# Mutating a nanobody against a DUF4224 domain protein

A leucine near the end of a target helix sits at the heart of this site, offering a binder both a hydrophobic side chain and a backbone open to hydrogen bonding. The target is a DUF4224 domain-containing protein from Endozoicomonadaceae. All structures and binding effects here are computed rather than measured.

Target sequence: MADSFLLTDEEVCDITGYQKPARQMDALGRFGITAHLNARNKVVVSRRHAEDVLAGKTSQNAVLGPNLDWMES

Starting nanobody: QVQLVESGGALVQPGGSLRLSCAASGFPVIMKIVRWYRQAPGKEREWVAGIFFGGSVTSYEDSVKGRFTISRDDARNTVYLQMNSLKPEDTAVYYCAALVEYVDDPARVVLYWGQGTQVTVSS

This is the structural model for those sequences.
């Protein structure tokens, strides 16, 4: 199993549940994941960034939905 | 209503193993990001491990790398934490937290917490 610097196209499809780049970008934004489109209209995500998101280490994008503060205490 | 329920916590001797489960129920949701946290008596809650939907992208806190493995079974809507080579310092209440996407409204994304399951590692 090879760990690429970028998430693979398959990993992006798996995480988002979409194959279309625009829908993938929208979903990643809802999850607080920074992503870019390259010249081939493909979604690019850093593996390290994705891992940092899993650890709660990013300040991007509030989760939309009910009040998240109920669990802070 | 969506509920997350942890299970599998137990008393175990040092060097032993446990598998924790975190299952979502009550309404059709997809767990898009699932994190395990733990909290020992008198200490702050700390992040342990995380997994994205699809299962191939994971991350671990340094002190558990090589000993703990996070995984998922989407058919059961369940995430697991396999804990090997347990040490007394792993004693804590373990919580799962899941950022879920509602099946009937994917733009509705909500964070849920489980109730916790006690893990005790003692001679």
């Amino acid at each position: 199993m090879a760990d690429s610097f970028l998430l693979t196209d398959e990993e992006v499809c798996d995480i988002t549940g979409y194959q279309k780049p625009a829908r993938q970008m929208d979903a990643l934004g809802r999850f607080g994941i920074t992503a870019h489109l390259n010249a081939r209209n493909k979604v690019v995500v850093s593996r390290r960034h994705a891992e940092d998101v899993l650890a709660g280490k990013t300040s991007q994008n509030a989760v939309l939905g009910p009040n998240l503060d109920w669990m802070e205490s | 209503q969506v509920q997350l329920v942890e299970s599998g916590g137990a008393l175990v001797q040092p060097g032993g193993s446990l598998r924790l489960s975190c299952a979502a129920s009550g309404f059709p949701v997809i767990m898009k990001i699932v994190r395990w946290y733990r909290q020992a008596p008198g200490k702050e809650r700390e992040w342990v491990a995380g997994i994205f939907f699809g299962g191939s992208v994971t991350s671990y806190e340094d002190s558990v790398k090589g000993r703990f493995t996070i995984s998922r079974d989407d058919a059961r809507n369940t995430v697991y934490l396999q804990m090997n080579s347990l040490k007394p310092e792993d004693t804590a209440v373990y919580y799962c937290a899941a950022l879920v996407e509602y099946v009937d409204d994917p733009a509705r994304v909500v964070l849920y917490w489980g109730q916790g399951t006690q893990v005790t590692v003692s001679s």

Numbering runs sequentially along each chain, not by an antibody scheme. That leucine is target L54, and nanobody R35 and W47 rest against it and hydrogen bond to its backbone. In CDR2, F52 lies among target I15, I33, A50, V53 and L54. In CDR1, K32 bonds to the backbone of target I15 and T16, while L99 and V109 in CDR3 meet target F31 and R30, respectively.

All mutations are in the nanobody. Each variant is built on and compared with the running best, initially the starting design.

## I51L and F52T

With I51L and F52T, the nanobody is predicted to bind much more weakly. Position 51 only grazes target L54 either way. Threonine at 52 keeps target I15 and L54 but loses I33, A50 and V53. A small polar residue may suit this hydrophobic patch poorly, though the pair alone cannot establish that.

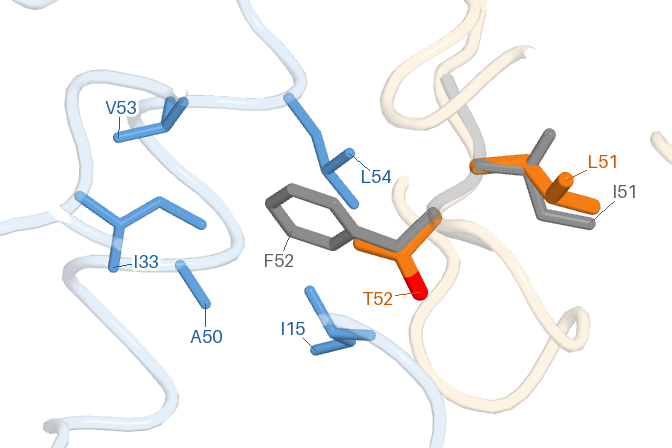
F52T and I51L, with old side chains gray, new ones orange, and target I15, I33, A50, V53 and L54 blue. In every panel, a dashed line is a polar contact in that particular model; the text goes by what most predictions agree on, which may be fewer bonds.

## V109D

V109D is predicted to weaken binding. Valine lies against target R30, whereas aspartate hardly reaches it and forms no salt bridge. Nonpolar contact with the arginine seems more useful here than an opposite charge.

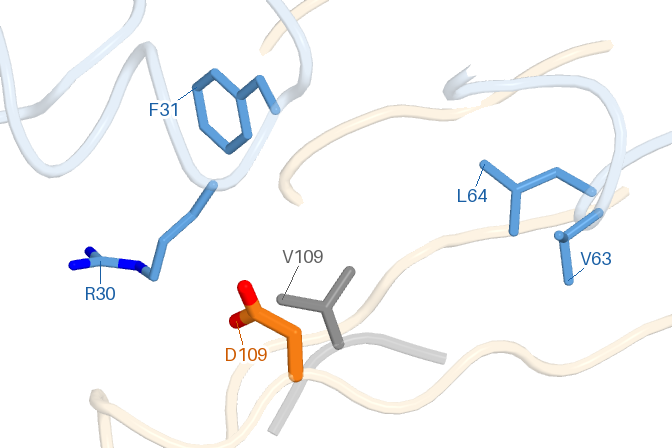
V109D beside target R30, F31, V63 and L64.

## F52I

F52I leaves predicted affinity about the same, and phenylalanine stays. Isoleucine keeps target I15 and L54 and gives up the same contacts as threonine, so those losses need not be costly. Its hydrophobic character may suffice, perhaps helped by a new hydrogen bond from nanobody S56 to target E11.

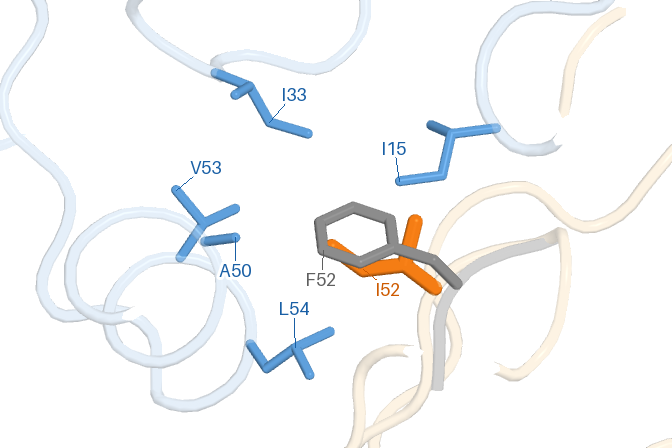
F52I with target I15, I33, A50, V53 and L54.

## G50L and V109Y

Together, G50L and V109Y come out far behind in the prediction. Originally G50 skims target L54 and V109 meets target R30, but the variant cannot be placed reliably. Either larger side chain might crowd the interface.

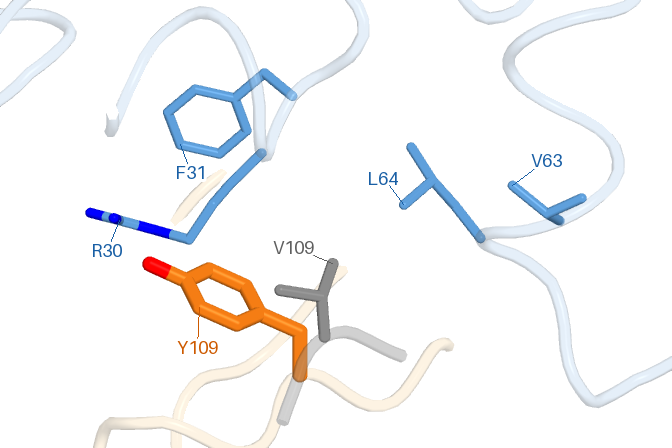
V109Y near target R30, F31, V63 and L64.

## I51L

I51L alone makes little predicted difference and is not kept. Leucine, like isoleucine, only brushes target L54. This points to F52T as the main cause of the earlier pair's loss.

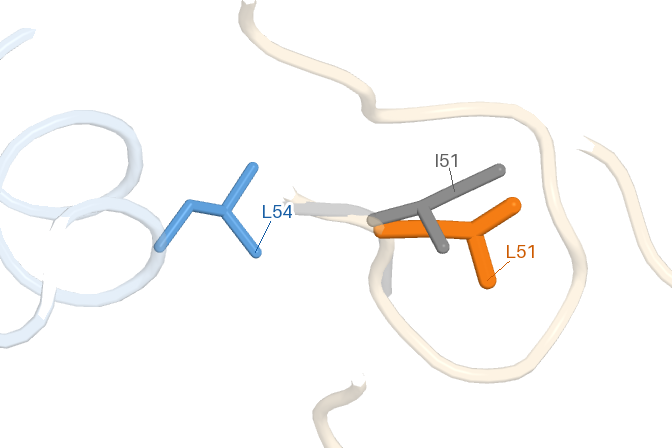
I51L next to target L54.

## K32H and V57W

Predicted affinity falls sharply with K32H and V57W. In the running best, K32 bonds to the target backbone and V57 touches target E11 and I15. No dependable complex emerges for the variant, so histidine's shorter reach and tryptophan's bulk are only possible explanations.

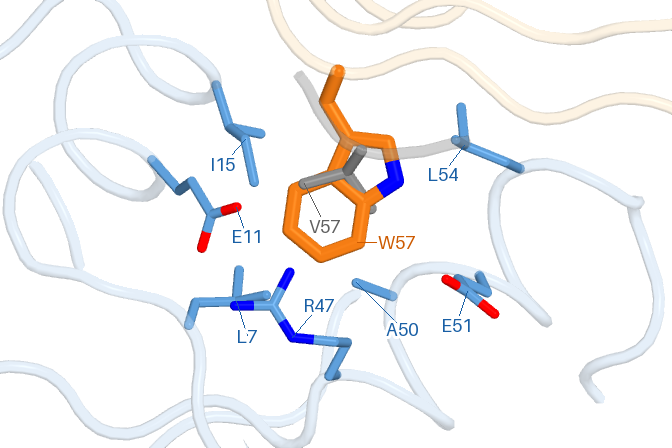
V57W amid target residues including E11, I15, R47 and E51.

## G50M and S56I

The predicted effect of G50M with S56I is strongly negative. The original small CDR2 residues lie just within reach of target L54 and E11, respectively, and the variant's placement is uncertain. Enlarging G50 again accompanies a large loss, but again alongside another mutation.

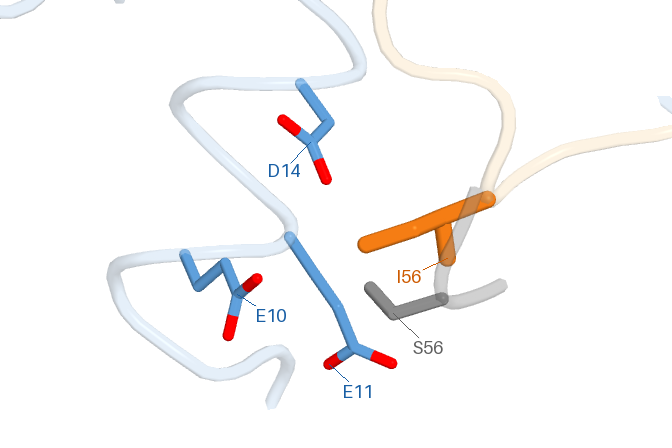
S56I near target E10, E11 and D14.

## K32R

K32R is predicted to bind more tightly and becomes the running best. Arginine preserves the long, positive side chain, the contact with target F31 and the hydrogen bond to the I15 backbone. The bond to target T16 is absent in this model, so the contacts do not explain the gain.

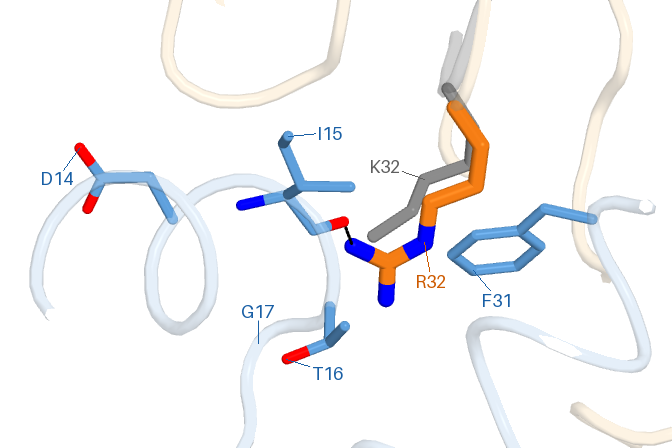
K32R with target I15, T16, G17 and F31.

## I51Y

I51Y comes out behind in the prediction. Tyrosine has no more hold on target L54 than isoleucine does, and the contacts reveal no clear penalty. The larger ring might disturb the nanobody's own packing.

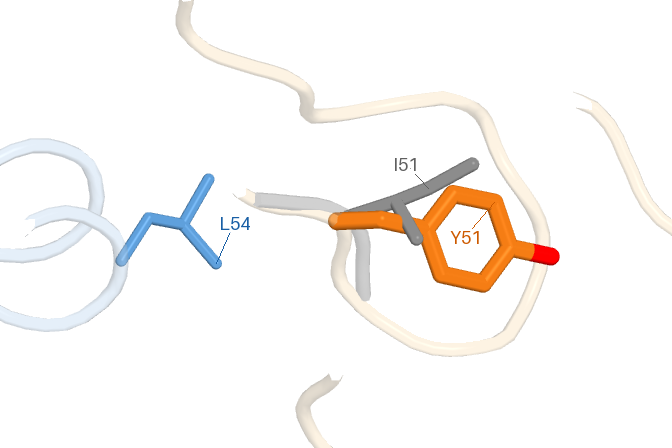
I51Y alongside target L54.

## L111W

Predicted affinity rises with L111W, which joins K32R in the running best. Leucine at this CDR3 position scarcely reaches target V63, while tryptophan settles against it. Nanobody V109 also gains contact with target F31. The broad ring plausibly helps by covering more nonpolar surface.

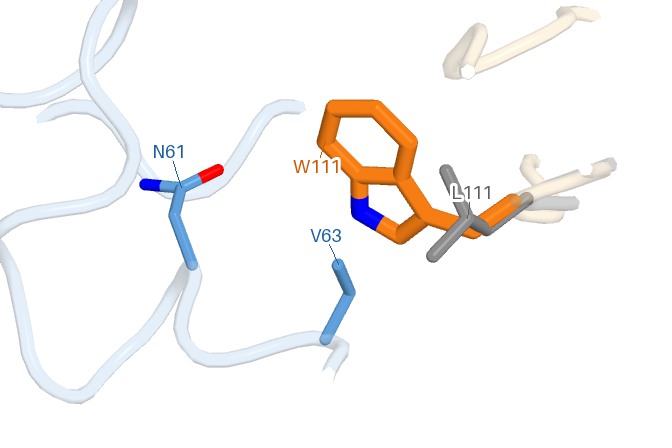
L111W beside target N61 and V63.

## I51M and L99H

Combining I51M and L99H is predicted to weaken binding greatly. Position 51 remains marginal to target L54, histidine still meets target F31, and nanobody W113 even gains contacts with target L64 and G65. A polar ring may be a poorer partner for F31 than leucine, but neither mutation is tested alone.

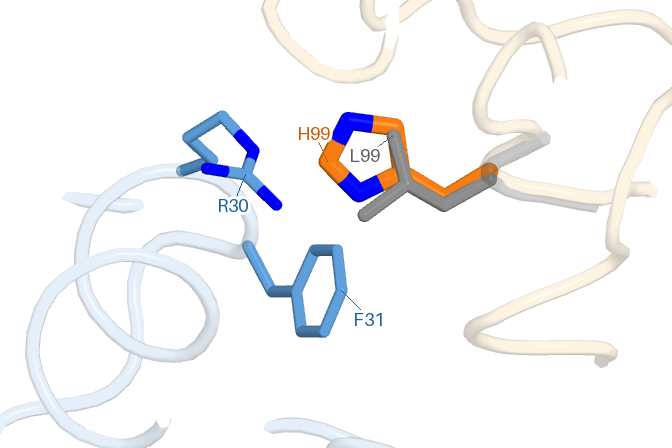
L99H with target R30 and F31.

## V57K

The V57K variant is predicted to bind more weakly. Lysine trades valine's contact with target E11 for a salt bridge to target E51, but also approaches the positive target R47. Nanobody S59 loses its own contact with E51. Repulsion and lost packing may outweigh the new ion pair.

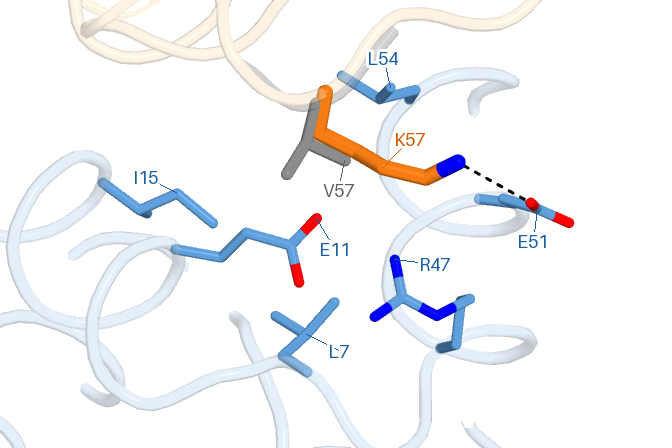
V57K among target E11, I15, R47 and E51.

## F52P and P106N

F52P with P106N falls far behind in the prediction. Proline at 52 retains only target I15 and L54, and it may distort CDR2. In CDR3, the backbone hydrogen bond from position 106 to target R30 disappears, leaving asparagine without a lasting contact. Either change could be responsible.

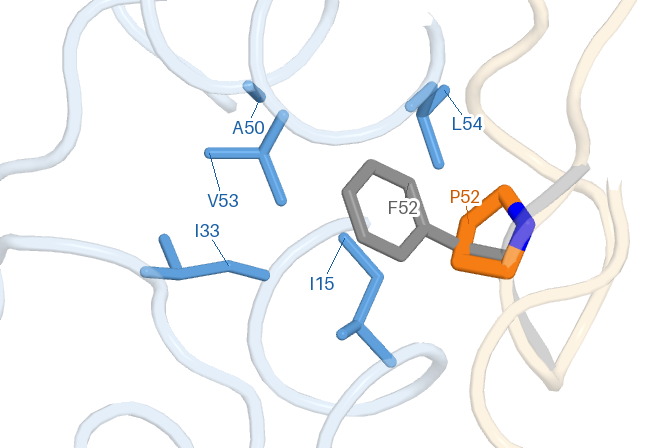
F52P facing target I15, I33, A50, V53 and L54.

## S59D

S59D is roughly neutral in the prediction and is not carried forward. Serine touches target E51 and L54, while aspartate keeps only E51, placing like charges close together. The contacts do not explain why this is tolerated.

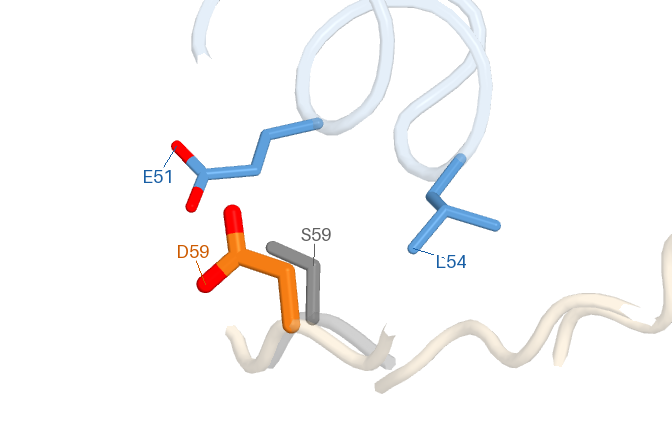
S59D near target E51 and L54.

## R32K and F53A

R32K and F53A together are predicted to strengthen binding, and both enter the running best alongside L111W. The restored lysine bonds to the backbone of target I15 and T16 and touches F31, as arginine does in the preceding design's model. F53 only skirts target D14 and I15, whereas alanine sits against I15. Removing the ring may let CDR2 fit more closely, although F53A is not tested separately.

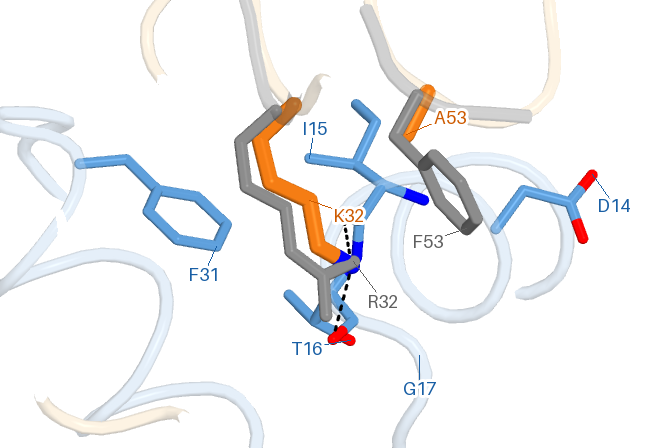
R32K and F53A with target D14, I15, T16 and F31.

## F52R and S56R

Predicted affinity falls steeply with F52R and S56R. Beforehand, F52 occupies the hydrophobic patch and S56 lies at the fringe of target E11. The variant has no trustworthy placement, but burying a charge in that patch would be expected to cost binding energy.

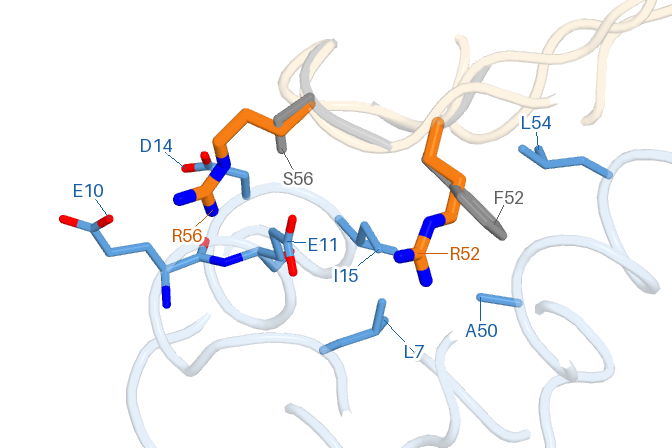
F52R and S56R laid onto the earlier design's pose, near target E11, D14, I15, A50 and L54.

## V57I

V57I comes out about level in the prediction, so valine stays. Isoleucine keeps the contact with target E11 and extends to target L7, with no evident benefit from the extra reach.

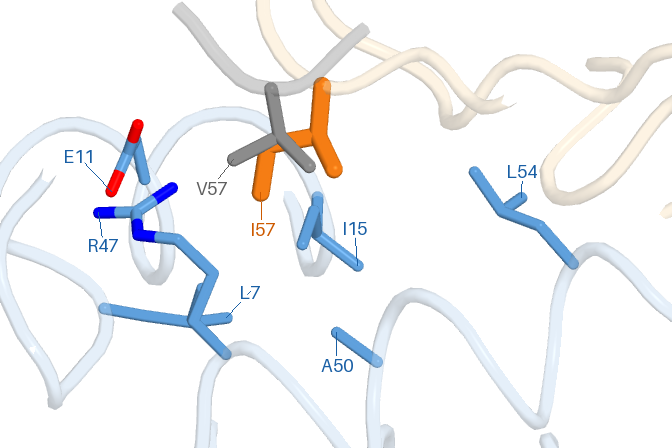
V57I beside target L7, E11, I15 and R47.

## S56R

S56R alone leaves predicted binding essentially unchanged and is not kept. Unlike serine, arginine lies along target E11 and forms a salt bridge with target D14, perhaps too exposed to water to add much. This result implicates F52R in the loss seen with both arginines.

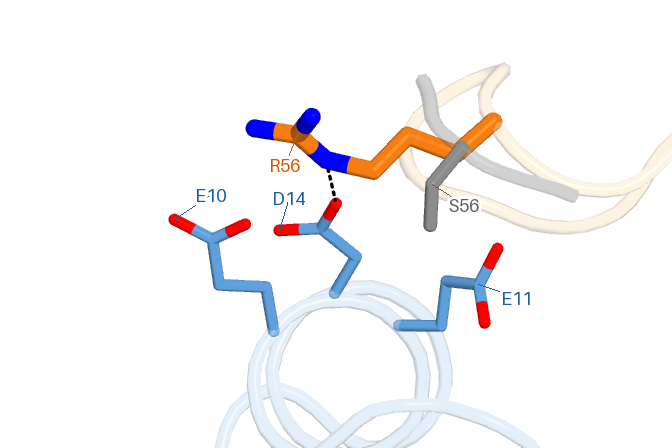
S56R with target E10, E11 and D14.

## The overall best design

The best design differs from the start by F53A and L111W, with position 32 back to lysine. It is predicted to bind much more tightly than the starting nanobody. Its interface is modelled with confidence, although W111 against target V63 is not among the main contacts in this final model.

Final sequence: QVQLVESGGALVQPGGSLRLSCAASGFPVIMKIVRWYRQAPGKEREWVAGIFAGGSVTSYEDSVKGRFTISRDDARNTVYLQMNSLKPEDTAVYYCAALVEYVDDPARVVWYWGQGTQVTVSS

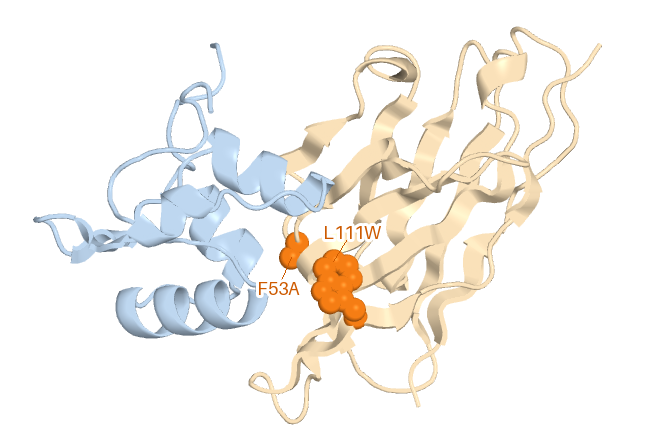
The final complex, with the target pale blue, the nanobody pale orange, and the F53A and L111W side chains as orange spheres.

## What this target wants from a binder

The predictions favor hydrophobic packing framed by hydrogen bonds to the target backbone. Nanobody position 52 needs a substantial nonpolar side chain, phenylalanine or isoleucine, against target I15 and L54. Nanobody R35 and W47 hold the backbone around L54, though neither is varied. At 32, lysine or arginine reaches the target I15 backbone, with arginine ahead in the only isolated comparison.

In CDR3, the favored residues are leucine at 99 and valine at 109, by target F31 and R30, and tryptophan at 111. In CDR2, valine or isoleucine suits 57, and alanine at 53 belongs to a favorable pair. Arginine at 56 and aspartate at 59 are tolerated without predicted gain.

The predictions argue against polar or charged residues at 52, tyrosine at 51, lysine at 57 and aspartate at 109. Enlarging G50 and placing histidine at 99 also look risky, though that evidence comes only from paired mutations.